# Side-chain requirements of a minibinder against a halobacterial AIG2-like protein

The surface covered by the binder had two parts: a helix ending in an acidic loop, and a patch where tyrosines and a leucine lay among charged residues. It belonged to a gamma-glutamylcyclotransferase AIG2-like domain-containing protein from Halobacteria, and the binder was a helical design of 81 residues. All structures and changes in binding described here were computational predictions rather than measurements.

Target sequence: MDVFVYGTLTEHTTAKAVLDEYEYRCSAELVGLHRIDGRYPTLGPGGTTAGRILETPDIESLDEYEGVDRGLYYRQSIPRADASDTVACYIGDPDAVNAPTDWPGDGSFQRRVERFCSQNDVVVRTT

Starting binder: NEEEEAEVGVVEGMSLPELKQRAAALKRQIKVLADRLFFVRFFGEEGSEEDAAERARLKEQAAEVRMRRRVTRRRIAELQQ

The two are predicted to dock like this:
């Protein structure tokens, strides 16, 4: 599975500690979401984020690392601009990771992210 | 790399049952290290030099154990061909 990474997982020292197997395929850009720096890097609506495409079969280890079951990060599927497939992206819940951002709309964090990404044509493209 | 090549030598003489036992033990070690890394990452003190050093140590240990499991599992696959 391909994953767009923009925080600690952009570093080989982190990836080799978290994953059994991985490969950085290319540089990429996430169009429509901006990076929020900090101890727990996350994304907010609008703008762009530079990052990398990481390929790995080890999704369970990524979910554990990002605390998905604890509600820290959510795994969002994002379309590629130049292909028909998707890329996974981990987005931290602002309340859980204390990020200074707010996602528009109603409902759960996950629902608001899904709706924003669809309505604003959020995509990943290689650079 | 040299560390991975050394591990290949370690597993080369092991039987299939020994390799499977080793892989299971390494998997348990990975779980322990992943839990510790998660705890230090999300519950550690921000800006602490001690917590940063602990995270780096845990990453190094986890990477080594994962490499050993990867090599062990490759050897299992070779013997099962």
């Amino acid at each position: 599975m391909d994953v767009f990474v923009y925080g600690t997982l952009t570093e080989h020292t982190t990836a080799k500690a978290v994953l059994d197997e991985y490969e950085y395929r290319c540089s990429a850009e996430l169009v429509g979401l901006h990076r929020i720096d900090g101890r727990y890097p996350t994304l907010g609506p609008g703008g762009t984020t530079a990052g990398r495409i990481l390929e790995t079969p080890d999704i369970e280890s990524l979910d554990e690392y990002e605390g998905v079951d604890r509600g820290l990060y959510y795994r969002q599927s994002i379309p590629r601009a130049d292909a028909s497939d998707t890329v996974a992206c981990y987005i931290g819940d602002p309340d859980a990771v204390n990020a200074p951002t707010d996602w528009p709309g109603d409902g759960s964090f996950q629902r608001r992210v899904e709706r924003f990404c669809s309505q604003n044509d959020v995509v990943v493209r290689t650079t | 790399n040299e560390e991975e090549e050394a591990e290949v030598g370690v597993v080369e003489g092991m039987s299939l049952p020994e390799l499977k036992q080793r892989a299971a033990a390494l998997k348990r070690q990975i779980k322990v290290l992943a839990d510790r890394l998660f705890f230090v990452r999300f519950f550690g003190e921000e800006g602490s030099e001690e917590d940063a050093a602990e995270r780096a140590r845990l990453k190094e240990q986890a990477a080594e154990v994962r490499m050993r499991r990867r090599v062990t599992r490759r050897r299992i696959a070779e013997l099962q061909q």

Binder helix 2 presented F38, R41 and F42 to the patch around target Y40, Y65, E66 and L72. Helix 3 ran along target T14 to D20, ending in a cluster of arginines. Each round mutated the running best, initially this starting design.

## 1. K59I/A62L/A63V

On binder helix 3, K59 hydrogen-bonded to target T14 and lay against T14 and A17, while A62 and A63 touched target A17 and K16, respectively. With K59I/A62L/A63V in place, the target was predicted to be engaged about as well as by the running best, which was retained. All three new side chains met target A17, but the hydrogen bonds from binder positions 59 and 70 disappeared. Added nonpolar contact may have offset those losses.

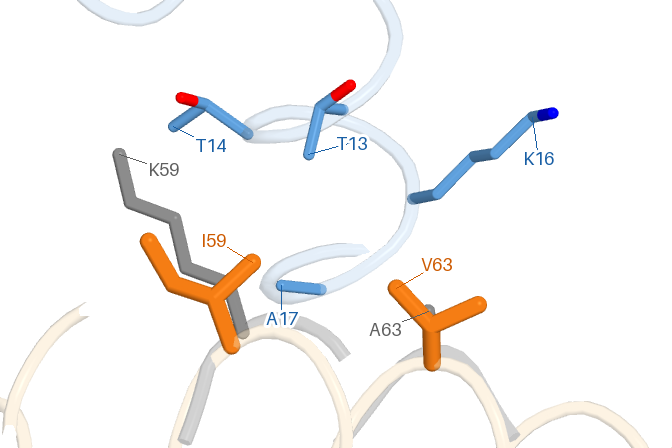
K59I and A63V near target T14, K16 and A17, with old side chains in gray, new ones in orange and target residues in blue. Only one of the repeated predictions is pictured each time, with dashes for its possible hydrogen bonds; only those that persist from model to model count as bonds in the text.

## 2. R41F

Binder R41, on helix 2, formed a salt bridge with target E66, rested on Y65 and hydrogen-bonded to its backbone, and used its own backbone to bond with target R39 and Y40. According to the prediction, the R41F variant bound far worse than the running best, and it was discarded. Phenylalanine kept only the backbone bond to target R39 and leaned on Y40. The ring probably failed because it offered neither arginine's charge nor its hydrogen-bond donors.

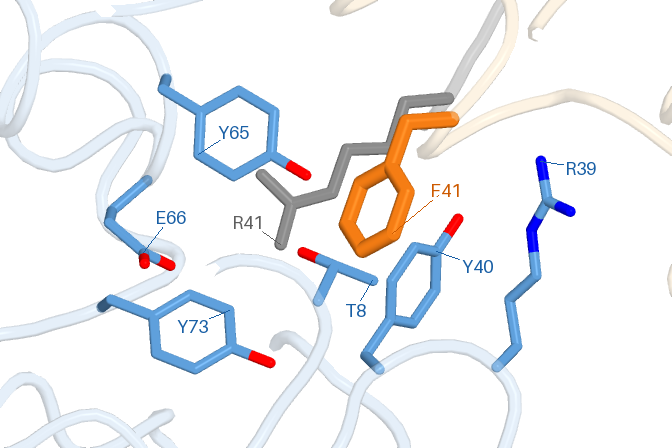
R41F among target R39, Y40, Y65 and E66.

## 3. F42Y/E46R/R70E

Binder F42 nestled against target Y40, L72 and Y73, loop residue E46 touched target R39, and binder R70 hydrogen-bonded to the backbone of target D20. Engineered into the running best, F42Y/E46R/R70E greatly loosened predicted binding and was not kept. The tyrosine lost target Y73, R46 shifted to target G38, and E70 made no lasting contact. A poorly accommodated hydroxyl or repulsion near target D20 could each have contributed.

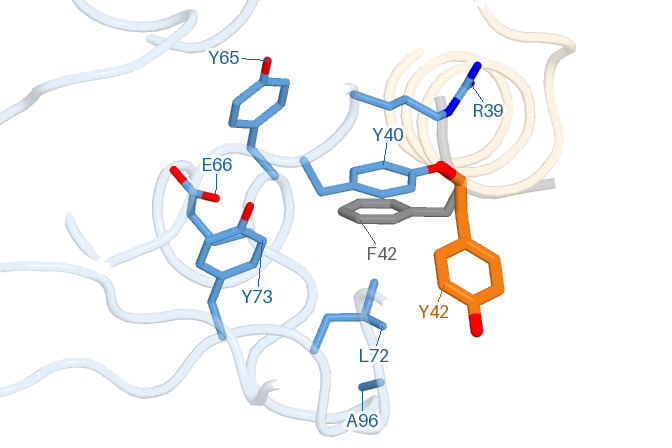
F42Y beside target Y40, L72 and Y73.

## 4. V11D/E46P/K59I

Binder V11, on helix 1, had no persistent partner, whereas E46 touched target R39 and K59 met target T14 and A17. Predicted binding with V11D/E46P/K59I roughly held, leaving the running best unchanged. D11 stayed out of the interface, proline still touched target R39, and isoleucine kept only target A17, while binder F42 gained contact with target E66. The charges at positions 46 and 59 seemed dispensable.

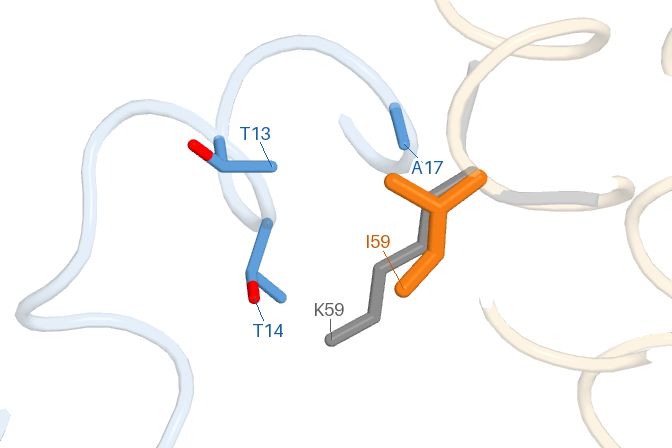
K59I beside target T13, T14 and A17.

## 5. E46K

This mutation reversed the charge of the binder loop residue resting against target R39. With E46K in place, the modelled target was engaged about as well as before, and the mutation was not adopted. Lysine only grazed target R39, suggesting that this side-chain contact contributed little.

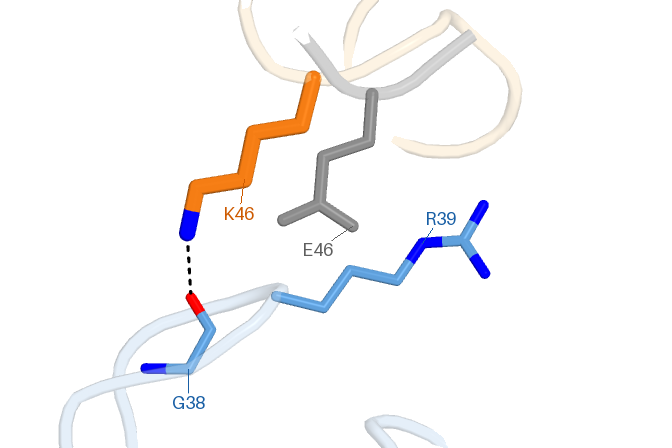
E46K near target G38 and R39.

## 6. V40W/R41F/R70K

The backbone of binder V40 bonded to target R39, R41 held target Y65 and E66, and binder R70 reached the backbone of target D20. The V40W/R41F/R70K variant was predicted to bind far worse than the running best and was dropped. Tryptophan found no stable partner, F41 merely brushed target Y40 and Y65, and K70 scarcely reached target D20 and E21. Given round 2, losing R41 was probably sufficient, although the other mutations may have added to the damage.

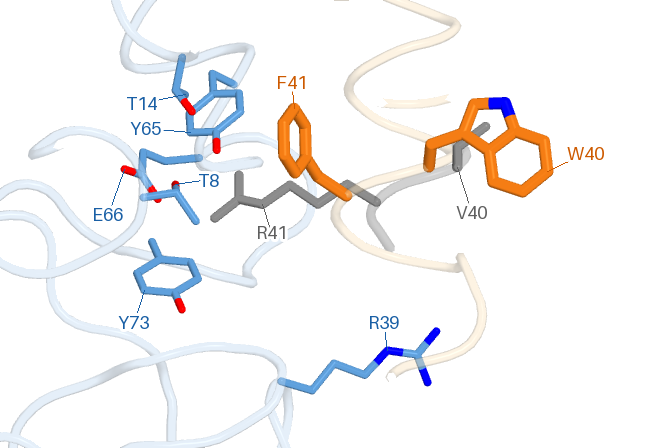
R41F and V40W with target T14, R39, Y65 and E66.

## 7. R41W/E46Q/R69Y

Binder R41 and R69 formed salt bridges with target E66 and D20, respectively, and E46 lay against target R39. Introduced into the running best, R41W/E46Q/R69Y sharply weakened computed binding and was rejected. Tryptophan preserved the backbone bonds to target R39 and Y40 but lost Y65 and E66. Q46 skimmed target R39, and Y69 rested on target D20. Elsewhere, binder F42 lost target Y73, and binder R73 gained a salt bridge to target E21. A larger ring appeared to be no substitute for R41, though its effect was not isolated.

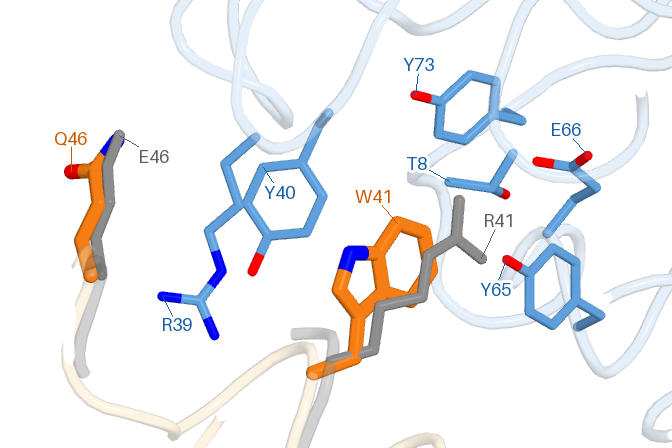
R41W and E46Q with target R39, Y40, Y65 and E66.

## 8. E46N/K59Y/R73Q

Binder E46 touched target R39, K59 met target T14 and A17, and R73 only just reached target D20. Expected binding with E46N/K59Y/R73Q stayed about level, so the running best stood. Tyrosine covered target T14 and A17, N46 and Q73 made little or no contact, and binder F42 picked up target E66. The lysine's hydrogen bond again looked replaceable.

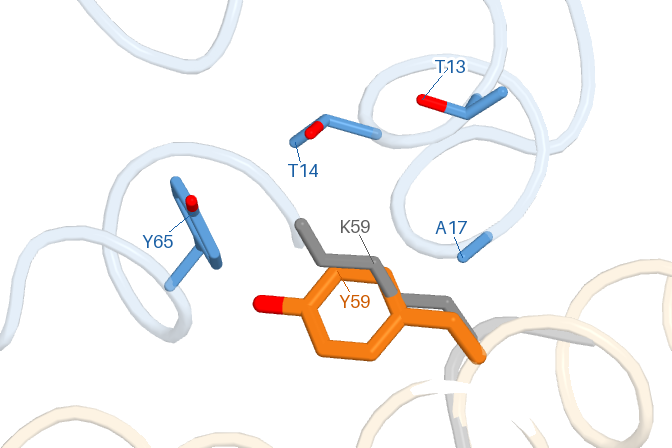
K59Y with target T13, T14, A17 and Y65.

## 9. F42K

The ring of binder F42, on helix 2, sat among target Y40, L72 and Y73. With F42K in place, predicted engagement was far poorer than for the running best, and phenylalanine was retained. Lysine kept the backbone bond to target Y40 but none of the packing, and a new contact between binder R41 and target Y40 did not compensate. This largely nonpolar site presumably suited a flat ring better than a flexible, charged chain.

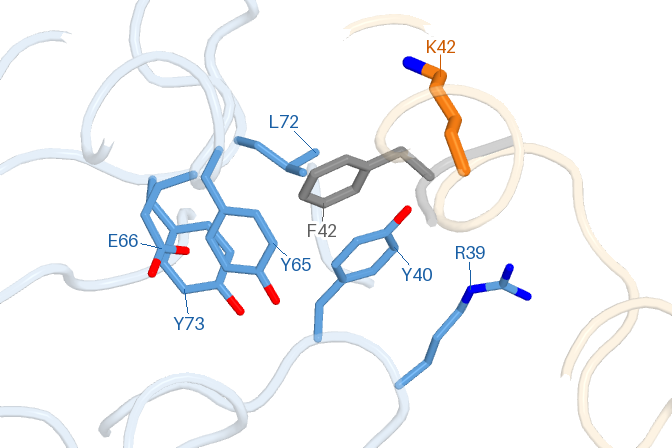
F42K among target Y40, E66, L72 and Y73.

## 10. K59M

Binder K59, which hydrogen-bonded to target T14 and lay against T14 and A17, was now changed alone. According to the prediction, the K59M variant bound better, and it became the running best. Methionine covered both target residues without the hydrogen bond, and the backbone bonds from binder V40 and F42 to target R39 and Y40 also lapsed. An unbranched, neutral chain may have preserved lysine's fit without the cost of partly burying a charge. Isoleucine and tyrosine, tried only in combinations, perhaps matched that shape less well.

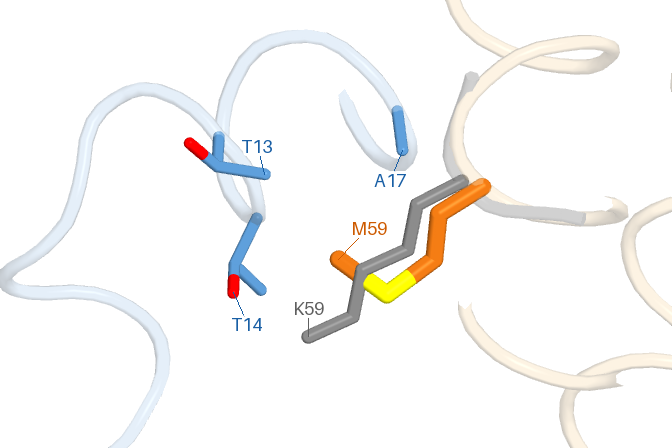
K59M beside target T13, T14 and A17.

## 11. A62G/A63K/R69H

On helix 3 of the K59M design, A62 touched target A17, A63 touched target K16, and R69 paired with target D20. Engineered into this running best, A62G/A63K/R69H greatly loosened modelled binding and was discarded. Glycine barely reached the target, K63 lay against target T13, K16 and A17, and histidine hydrogen-bonded to target D20. Gains elsewhere, including binder L37 against target Y65, did not rescue the variant. Glycine may have destabilized the helix, or lysine may have been repelled by target K16.

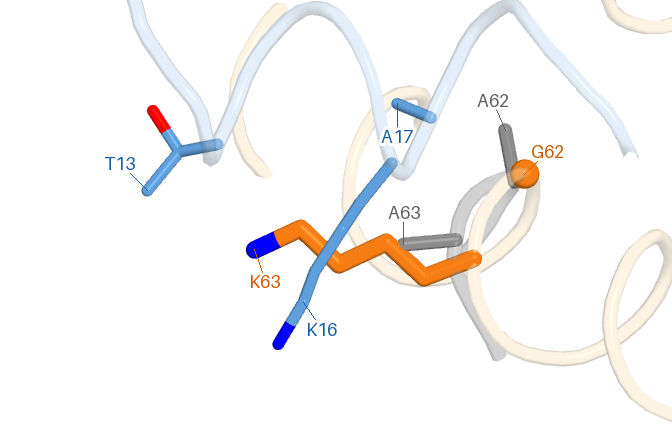
A63K and A62G facing target T13, K16 and A17.

## 12. R41L/A63I/R70D

Binder R41 held target Y65 and E66, A63 met target K16, and binder R70 contacted target D20 and E21. Predicted binding with R41L/A63I/R70D worsened severely, and the set was dropped. The binder could not be placed reliably, so no new contacts could be read. Removing the salt bridge to target E66 and bringing aspartate to an acidic loop were both plausible causes.

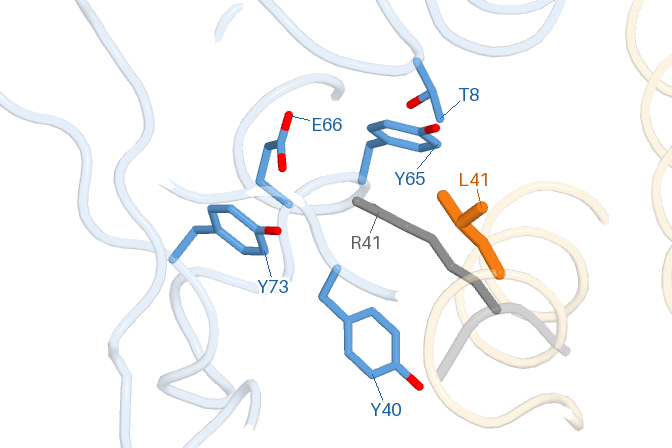
R41L with target Y40, Y65, E66 and Y73.

## 13. R66G

Binder R66, on helix 3, formed salt bridges with target D20 and D58, hydrogen-bonded to the backbone of A17 and V18, and lay along V18 and L19. With R66G in place, the target was predicted to be engaged far worse than by the running best, so arginine stayed. No dependable arrangement of the complex emerged. The arginine probably anchored this end of the interface, although glycine's low helix propensity could also have mattered.

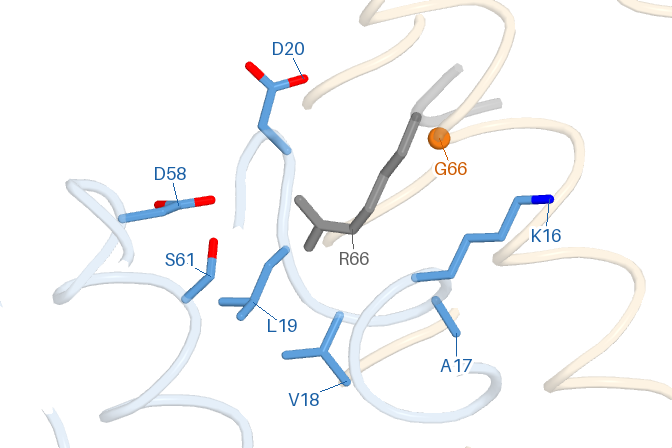
R66G near target A17, V18, L19, D20 and D58.

## 14. R41M/A63Y/R66Y

This round replaced binder R41, the partner of target E66, and R66, the partner of target D20 and D58, along with A63 beside target K16. The R41M/A63Y/R66Y variant was computed to bind far worse than the running best and was rejected. Its position on the target was too uncertain to assign contacts. Neither methionine nor tyrosine could form the arginines' salt bridges, which likely weakened both halves of the interface.

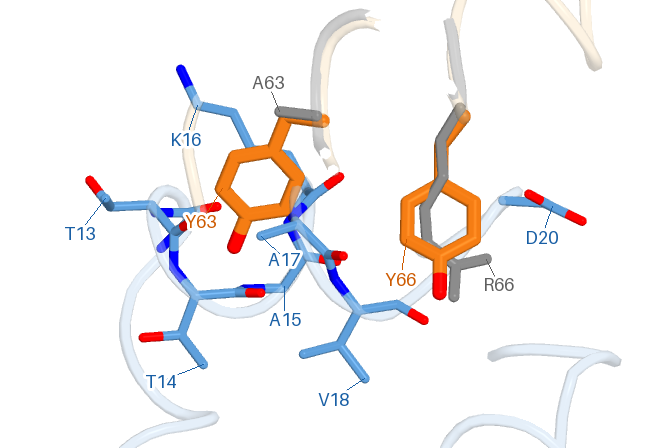
R66Y and A63Y near target K16, A17, V18 and D20, with the variant laid onto the earlier design's pose.

## 15. V40L/R69H/R73K

In the running best, binder V40 only grazed target R39, while R69 and R73 both formed salt bridges with target D20. Together, V40L/R69H/R73K tightened predicted binding, giving a new running best. Leucine remained marginal, histidine hydrogen-bonded to target D20, and lysine had no steady partner. These contacts did not explain the gain. Less crowding of arginines around target D20 was one possibility, but no single mutation could be credited.

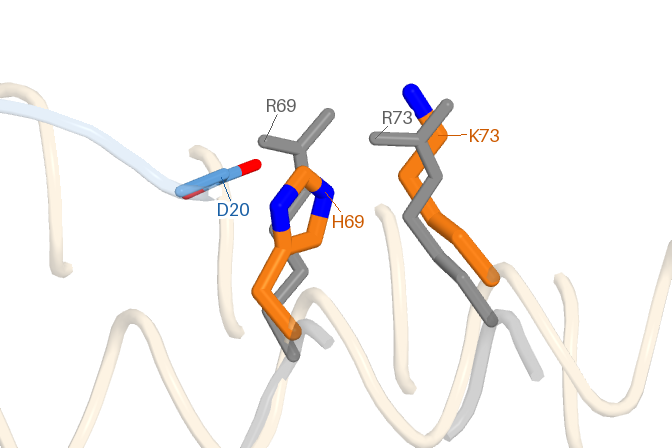
R69H and R73K near target D20.

## 16. F38V/E46P/E64L

Binder F38, on helix 2, lay across target G67, R70 and L72. Binder E46 touched target R39, and binder E64 had no regular partner. Modelled binding with F38V/E46P/E64L worsened, and the running best was kept. Valine met target E64 and Y65 instead, proline stayed against target R39, and L64 remained outside the interface. Binder K31 and F42 gained contacts with target E64 and E66, respectively. Since E46P had been tolerated in round 4, loss of the ring was the likeliest cause, though it was not tested alone.

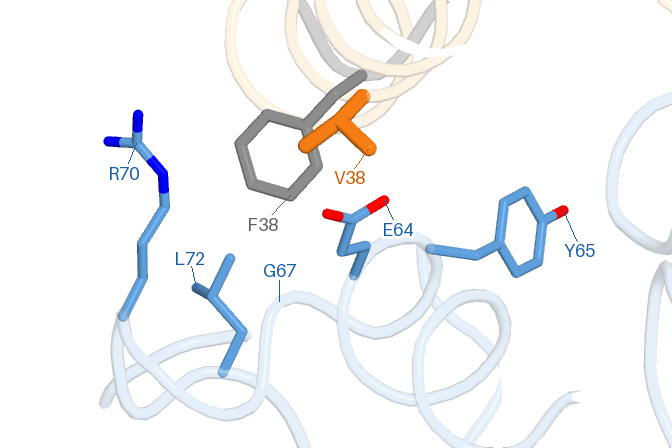
F38V among target E64, Y65, G67, R70 and L72.

## The final design and the target's preferences

The best design came from round 15 and carried V40L/K59M/R69H/R73K. It was predicted to bind far better than the starting design, with a confidently modelled interface.

Final binder: NEEEEAEVGVVEGMSLPELKQRAAALKRQIKVLADRLFFLRFFGEEGSEEDAAERARLMEQAAEVRMRHRVTKRRIAELQQ

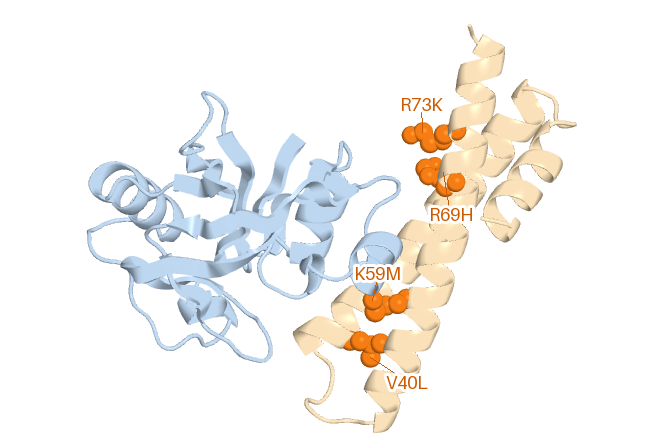
The final complex, with the target in pale blue, the binder in pale orange and side chains that differ from the start as orange spheres.

The predictions favored an arginine anchor on each contacting helix: binder R41 against target Y65 and E66, and binder R66 against target D20, D58 and the backbone of A17 and V18. Every variant lacking either fared far worse. They also favored phenylalanine at binder position 42, among target Y40, L72 and Y73, and less certainly at position 38.

On helix 3, the preferred residue over target T14 and A17 was methionine at position 59. Positions 62 and 63 accepted alanine or somewhat larger aliphatic residues. Target D20 and E21 were met in the final model by binder H69, R70 and R74, suggesting a preference for hydrogen-bond donors and basic residues without a need for every possible salt bridge. Binder loop position 46 tolerated varied chemistry.

The predictions argued against aromatic or aliphatic replacements for binder R41, removal of the R66 side chain, and lysine at position 42. On the weaker evidence of combined mutations, they also disfavored valine at 38, tyrosine at 42, glycine at 62 with lysine at 63, and an acidic residue at 70.